Researcher: The target is a MerR family transcriptional regulator from Actinomycetes, or possibly one domain of it: MSPSDVDPTQGVYGISVAADLVGMDPQSLRLYERRGLLEPARSDGGTRRYSSDDLARLERIGHLLAAGLNLAGIAKVLQLETENARLRAELELAQAPDAAPTPRPTRRRRTD

The starting design is a minibinder of 77 residues: SLEEAVRRLARELEKVIYEMLEEGVDEDPIFYFVGKQVEEFLKERGVPSEESFRIEARFARMLNEVVRRWKRRKGLQ

The predicted pose of the binder on its target:
């Protein structure tokens, strides 16, 4: 068991705790789920479990609502932000050193 | 008008919510029930999606307040 290795996609928080952590009421979290802005995991007993990623998404939803965006605008922004993050990650990987030129086949041994 | 109808629905649902809480119904089934009632009400009237979301948010806040007040009353007993 790795208590310090919380997977950010793993559902950990119940609805009351999640709501408190993001400064929202629980019924708002249920509404955002029903409207497709959020999809928390369910436990074996059907209880909602919110991940760290879910909490960040909820905070983002709250900020976008406060900025005056409507439902369609929030959904689009979240979609674009997710795609932007994916593209940035791909760019970083493309700029990272490749292991391909490593002369690891020990080269030469054996054919060596 | 739509606003008058929404306020009437809110008053009726508030009464039902209190009754459900007194009968021991958990909050998740109550939210589901309220959500279905509000959704059907808005659909019957052809309310556009963005206005429907704003109205749904009003009912979510109302449900939160009813539950909070009910819990305070039970805690005093």
């Amino acid at each position: 068991m790795s208590p310090s290795d919380v997977d950010p996609t793993q559902g950990v928080y119940g609805i009351s705790v999640a709501a408190d952590l993001v400064g929202m009421d629980p019924q708002s979290l249920r509404l955002y789920e029903r409207r497709g802005l959020l999809e928390p995991a369910r436990s074996d007993g059907g209880t909602r479990r919110y991940s760290s990623d879910d909490l960040a998404r909820l905070e983002r939803i709250g900020h976008l609502l406060a900025a005056g965006l409507n439902l369609a605008g929030i959904a689009k922004v979240l979609q674009l932000e997710t795609e932007n993050a994916r593209l940035r990650a791909e760019l970083e990987l493309a700029q990272a050193p490749d292991a391909a030129p490593t002369p690891r086949p020990t080269r030469r041994r054996r054919t060596d | 008008s739509l606003e008058e109808a929404v306020r009437r629905l809110a008053r009726e649902l508030e009464k039902v919510i209190y009754e459900m809480l007194e009968e021991g119904v958990d909050e998740d089934p109550i939210f589901y029930f309220v959500g279905k009632q509000v959704e059907e009400f808005l659909k019957e009237r052809g309310v556009p999606s963005e206005e429907s979301f704003r109205i749904e948010a009003r009912f979510a806040r109302m449900l939160n307040e009813v539950v909070r007040r009910w819990k305070r009353r039970k805690g005093l007993q």

Where does it sit?

Modeller: On a mostly helical surface, where target L31, Y32 and L71 offer nonpolar contact and R30, R34, R35 and R48 supply positive charge. Target D25, Q27 and N70 also line the site, which the binder meets with its second and third helices. All structures and mutation effects here are inferred from computed predictions, and none is measured.

Researcher: If the binder carried D28->W, would its binding get stronger?

Modeller: No, it is predicted to weaken greatly. Binder D28, on helix 2, forms salt bridges with target R30 and R48. Tryptophan replaces that small, charged group with a bulky neutral ring, and the variant has no reliable placement on the target. The starting design remains the current lead.

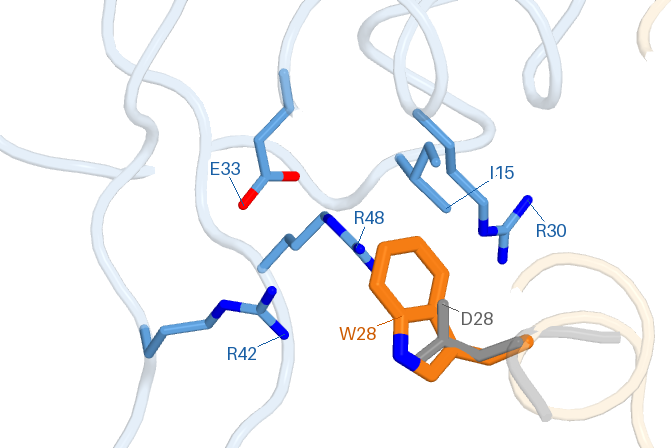
D28->W is overlaid on the earlier pose near target R30 and R48, with the old side chain gray, the new one orange and target residues blue. Each close-up shows one of several predicted models, with close polar atoms joined by dashes; the discussion ignores those that don't recur across predictions.

Researcher: Characterise the binding outcome of G35->E + S49->D.

Modeller: Severely impaired, in the prediction. Binder G35, on helix 2, only grazes target R34, while S49, on helix 3, hydrogen-bonds to target R35 through both backbone and side chain. Acids near arginines look reasonable, yet no convincing complex emerges. This variant alone cannot show which mutation is responsible.

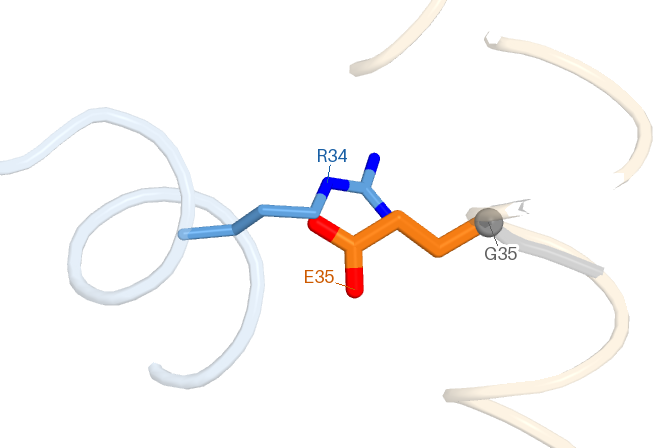
G35->E is overlaid on the earlier pose beside target R34.

Researcher: Does the A60->S variant bind less or more avidly than the current lead?

Modeller: Far less avidly, as modelled. Binder A60, on helix 3, rests against target Q27, and with serine the binding arrangement becomes uncertain. A hydroxyl in a close-packed spot may lose its water without finding a hydrogen-bond partner.

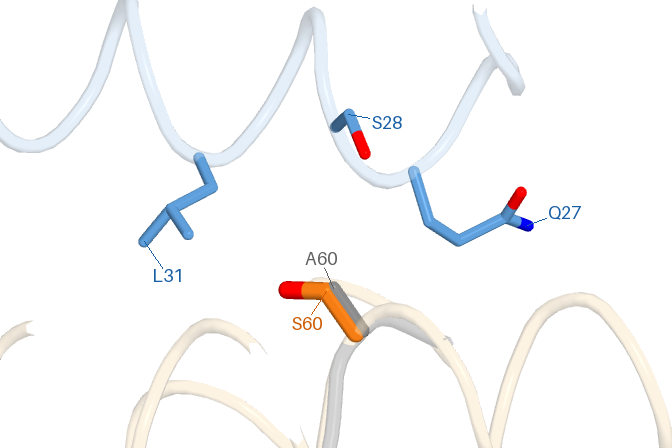
A60->S is overlaid on the earlier pose near target Q27, S28 and L31.

Researcher: Rate D28->T as positive, negative or null for affinity.

Modeller: Strongly negative is the prediction, with no dependable bound structure. Threonine is close to aspartate in size but cannot form salt bridges with target R30 and R48. Since a small replacement fails as tryptophan does, lost charge is a likelier explanation than bulk alone.

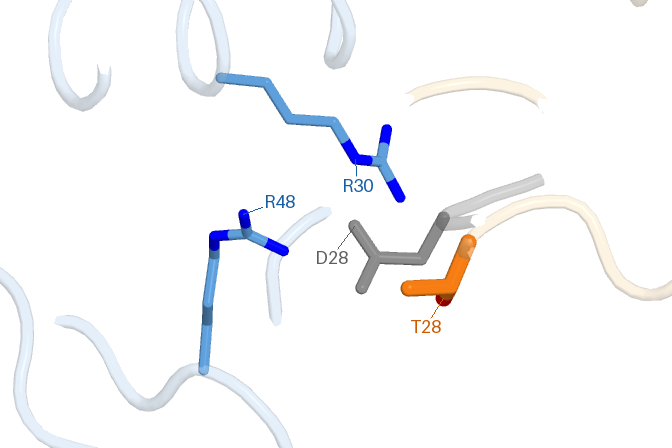
D28->T is overlaid on the earlier pose beside target R30 and R48.

Researcher: Say whether S49->D alone hurts or helps binding.

Modeller: It is predicted to help, and this variant becomes the current lead. Binder residue 49 keeps its backbone hydrogen bond to target R35, while the side-chain hydrogen bond becomes a salt bridge, plausibly a better match for the arginine's charge. This also points to G35->E as the damaging part of the earlier pair.

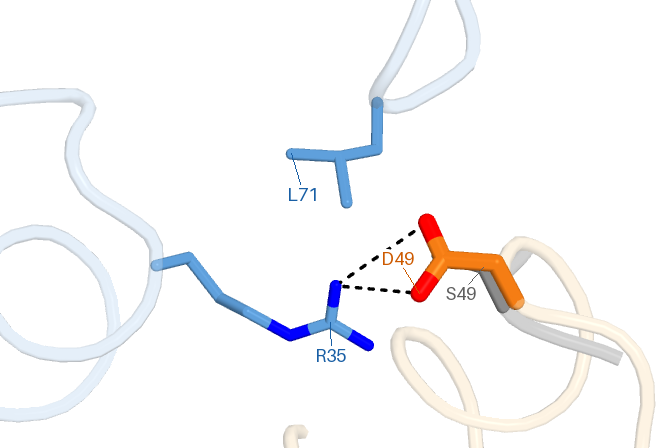
S49->D is shown with target R35 and L71.

Researcher: If the current lead carried N64->D, would it bind more strongly?

Modeller: No, the modelled binding weakens. Binder N64, on helix 3, lies against target D25 and Q27, and the aspartate variant cannot be placed with confidence. The shape hardly changes, so repulsion from target D25 is a reasonable explanation. An acid's value seems to depend on its immediate neighbours.

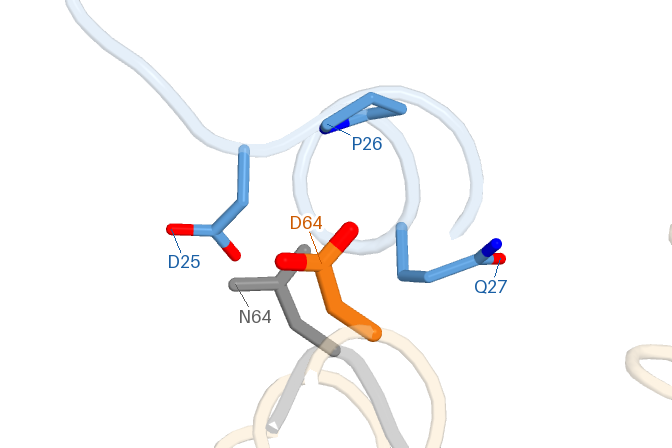
N64->D is shown with target D25, P26 and Q27.

Researcher: Characterise the outcome of D28->T now that the binder has D49.

Modeller: Predicted binding is again badly impaired. The mutation removes the carboxylate that pairs with target R30 and R48, and no trustworthy pose remains. The added salt bridge on helix 3 apparently cannot cover for that loss on helix 2.

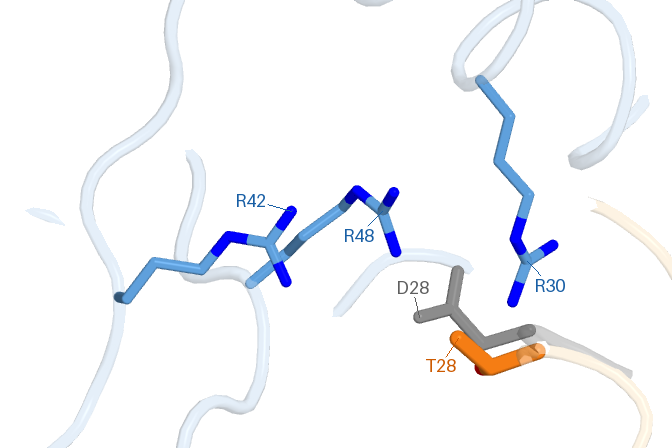
D28->T is overlaid on the earlier pose near target R30, R42 and R48.

Researcher: Is the F53->W variant a less or more avid binder than the current lead?

Modeller: Much less avid, by prediction. Binder F53, on helix 3, nestles among target L31, Y32, R35 and L71. Tryptophan is also aromatic, but its larger ring system may not fit that space, and the complex is left poorly defined.

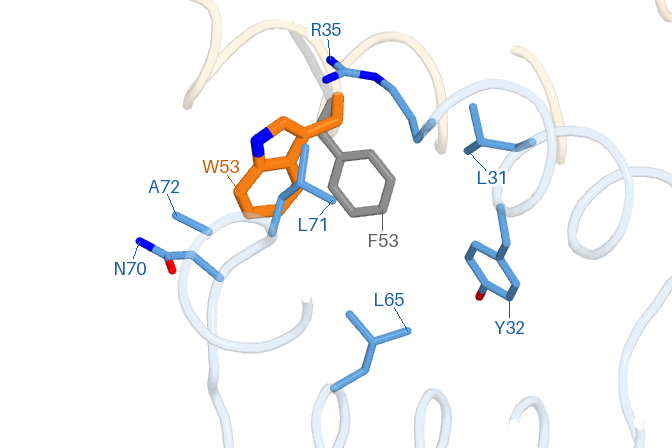
F53->W is overlaid on the earlier pose among target L31, Y32, R35 and L71.

Researcher: Is D49->W positive, negative or null for affinity?

Modeller: Heavily negative, as computed. Binder D49 forms a salt bridge and a backbone hydrogen bond with target R35, whereas the tryptophan variant finds no clear docking position. Serine is workable here and aspartate better, which suggests a preference for a small polar partner for the arginine.

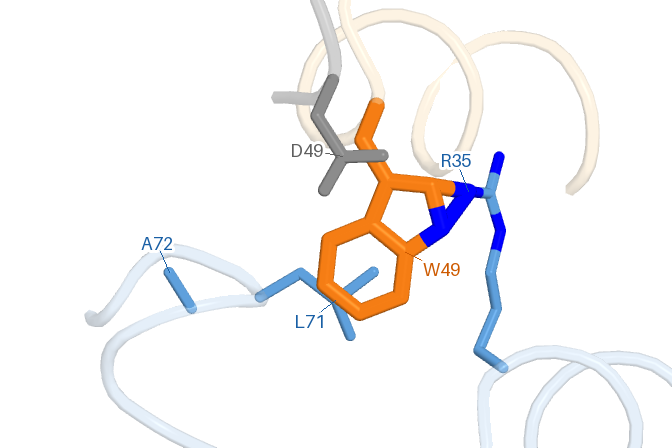
D49->W is shown with target R35, L71 and A72.

Researcher: Does D28->N hurt or help?

Modeller: It hurts predicted binding severely, leaving no credible pose. Asparagine nearly reproduces aspartate's shape and can still hydrogen-bond, but it is neutral. That makes it a particularly clear sign that target R30 and R48 call for a negative charge at binder position 28.

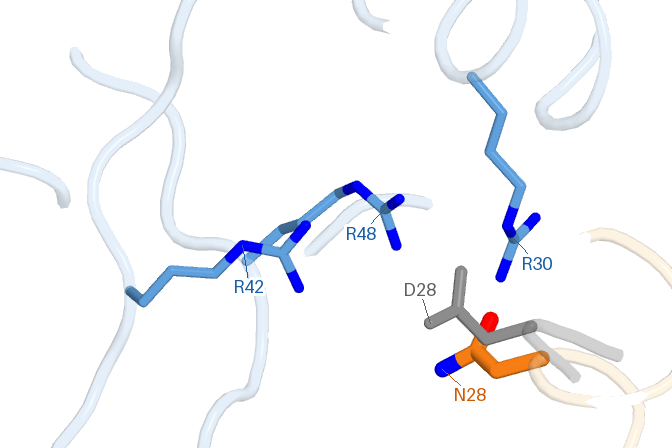
D28->N is overlaid on the earlier pose near target R30, R42 and R48.

Researcher: Would F53->Y make binding stronger?

Modeller: No, it is expected to become much weaker, and the binder's placement is unresolved. Tyrosine adds only a hydroxyl to the ring that sits against target L31, Y32, R35 and L71. Taken with the tryptophan result, this suggests a snug pocket with little tolerance for extra size or polarity.

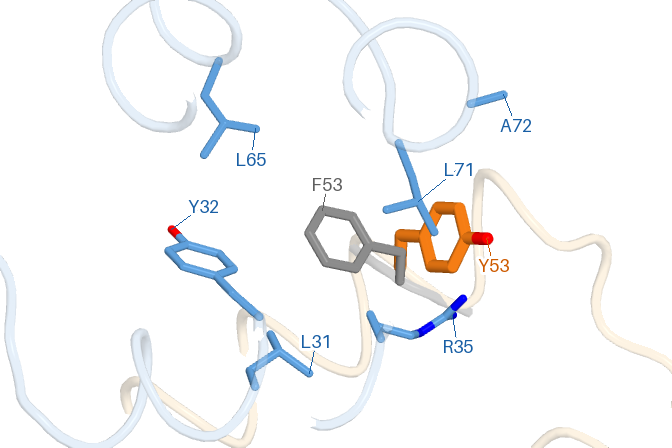
F53->Y is overlaid on the earlier pose among target L31, Y32, R35 and L71.

Researcher: Characterise the binding outcome of F31->V.

Modeller: Greatly impaired, according to the prediction. Binder F31, on helix 2, spreads across target R30, L31 and R34. Valine stays hydrophobic but is probably too short to cover the leucine and the arginines' hydrocarbon stems, and it suits helices less well. No well-defined complex results.

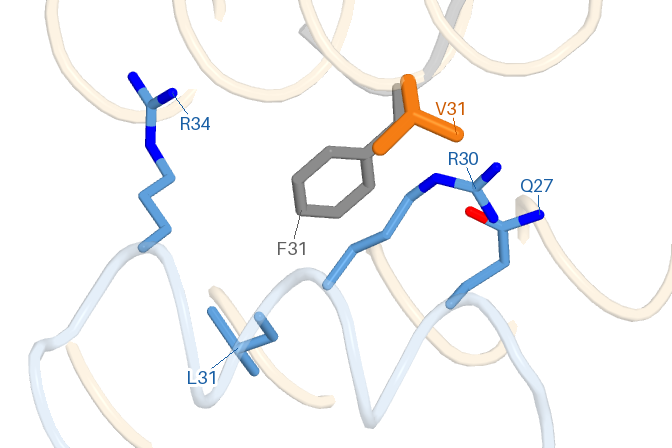
F31->V is overlaid on the earlier pose near target Q27, R30, L31 and R34.

Researcher: Does the E39->Y variant bind less or more avidly than the current lead?

Modeller: It is modelled as far less avid. Binder E39, further along helix 2, makes a salt bridge with target R34. Tyrosine can lie against an arginine but cannot balance its charge, which may be why this variant lacks a reliable pose.

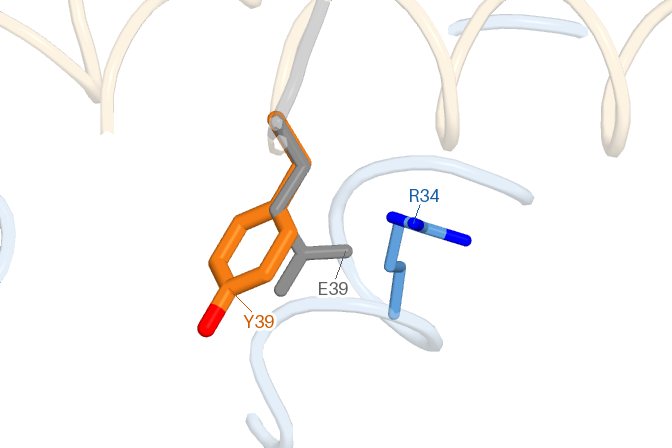
E39->Y is overlaid on the earlier pose beside target R34.

Researcher: Rate G35->M for affinity.

Modeller: Strongly positive in the prediction, so M35 joins D49 in the current lead. In the previous lead, binder G35 makes a backbone hydrogen bond to target R34, whereas methionine lays a side chain against that arginine. Replacing flexible glycine may also steady helix 2. Not every side chain will do, given the earlier glutamate variant, whose failure the contacts do not explain.

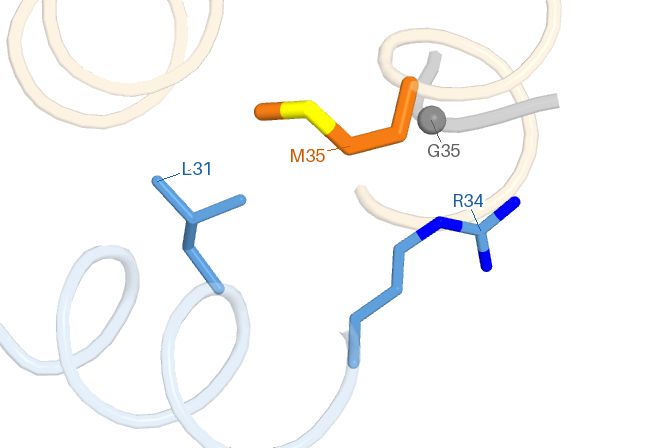
G35->M is shown with target L31 and R34.

Researcher: Say whether M35->A hurts or helps.

Modeller: Neither, as computed binding stays about the same, and the current lead keeps M35. Alanine still touches target R34. Methionine's length therefore seems unnecessary, and a nonpolar, helix-friendly residue may be all this position needs.

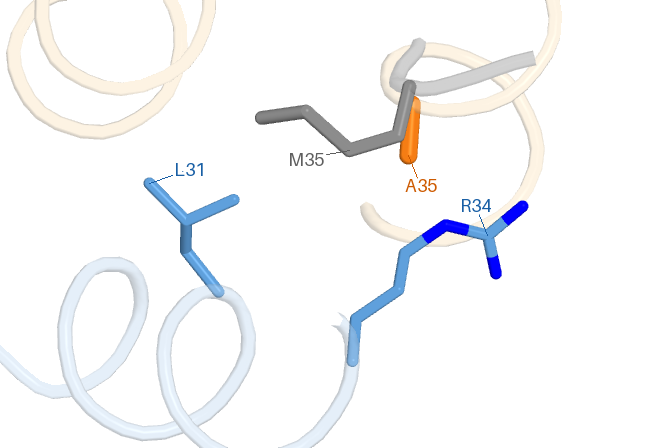
M35->A is shown with target L31 and R34.

Researcher: If the binder carried F31->L + E56->K, would binding get stronger?

Modeller: No, it is predicted to weaken sharply, with no convincing bound arrangement. Leucine removes the aromatic ring covering target R30, L31 and R34. Binder E56, on helix 3, touches target L31 and forms a salt bridge with R35, so lysine would put like charges together. Either mutation, or both, could be responsible.

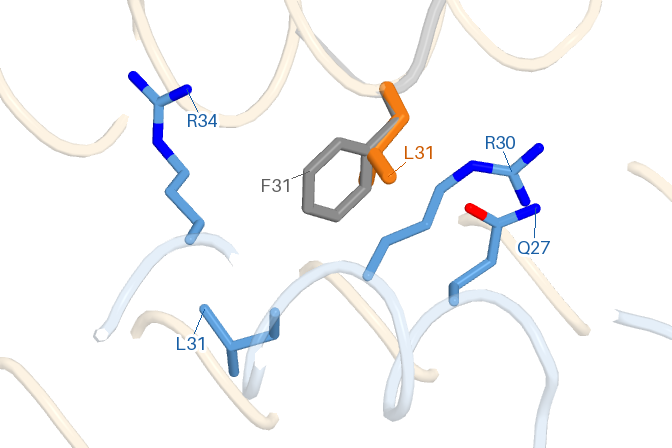
F31->L is overlaid on the earlier pose near target Q27, R30, L31 and R34.

Researcher: Characterise the binding outcome of Y32->D + E65->R.

Modeller: Predicted binding improves, and both mutations enter the current lead. On helix 2, binder Y32 leans on target R34, while D32 forms a salt bridge with it. Binder F31 also gains contact with target Q27. Position 65, on binder helix 3, has no consistent target contact before or after. The new salt bridge is a plausible explanation, but neither mutation is tested alone.

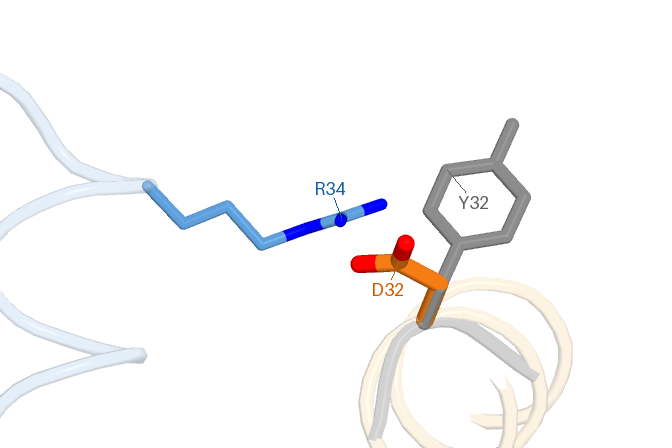
Binder Y32->D is shown with target R34.

Researcher: Does the K36->N variant bind less or more avidly than that lead?

Modeller: About equally, as modelled, so K36 stays. This helix 2 lysine only brushes target R34, and asparagine makes a hydrogen bond to it. The new bond may simply replace one with water, for little net gain.

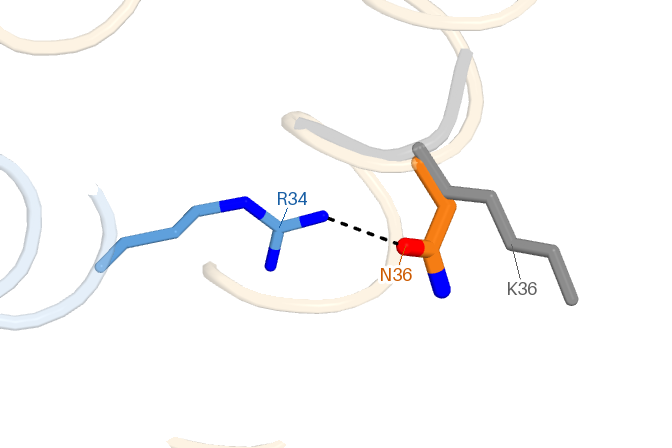
K36->N is shown with target R34.

Researcher: Rate E56->T as positive, negative or null for affinity.

Modeller: Very negative, by prediction. Threonine still hydrogen-bonds to target R35, but glutamate's salt bridge with it and packing against target L31 are gone. Elsewhere, binder D49 loses its salt bridge to R35, and binder F31 loses contact with target Q27. Glutamate's reach and charge appear to help hold the surrounding interface in place.

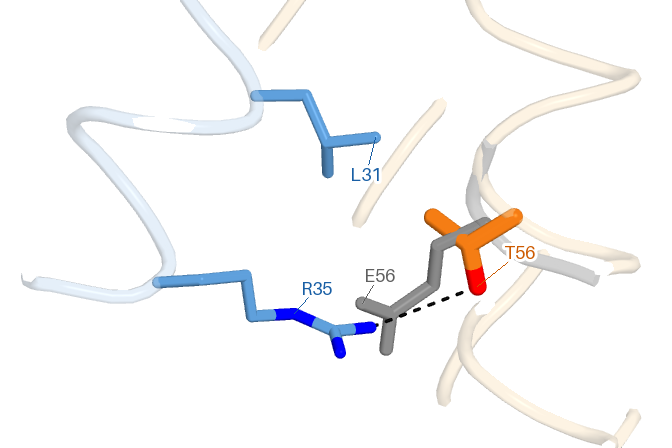
E56->T is shown with target L31 and R35.

Researcher: Which design ranks highest overall?

Modeller: The one carrying Y32->D + G35->M + S49->D + E65->R. It has a confidently modelled interface and is predicted to bind far better than the start. Its sequence is: SLEEAVRRLARELEKVIYEMLEEGVDEDPIFDFVMKQVEEFLKERGVPDEESFRIEARFARMLNRVVRRWKRRKGLQ

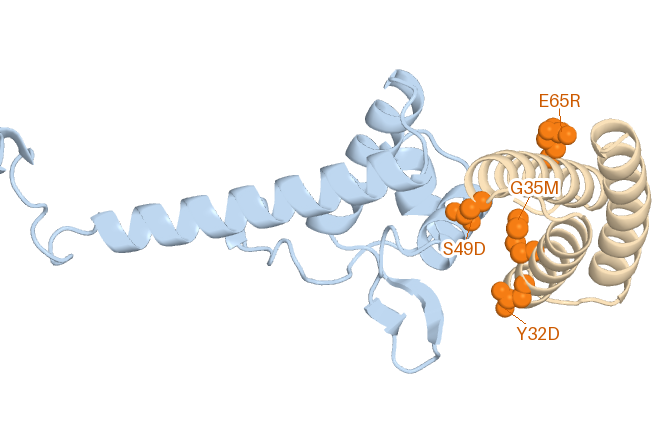
The whole final complex shows the target in pale blue and the binder in pale orange, with side chains that differ from the start as orange spheres.

Researcher: What does this target want from a binder?

Modeller: The predictions favor acids facing its arginines, around closely fitted phenylalanines. Binder D28 pairs with target R30 and R48, binder D32 and E39 with target R34, and binder D49 and E56 with target R35. Binder E27 also reaches target R30, though no variant tests it, and support for D32 comes only together with R65.

For packing, they favor phenylalanine at binder positions 31 and 53, both against target L31, and methionine or alanine at binder position 35. Near target Q27, they prefer binder A60 to serine and neutral N64 to aspartate.

They argue against neutral replacements for the binder's acids at 28, 39, 49 and 56, a small side chain at 31, a larger or more polar ring at 53, and glycine or glutamate at 35. Negative charge is favored where it forms a well-placed salt bridge with an arginine, and is best kept away from target D25.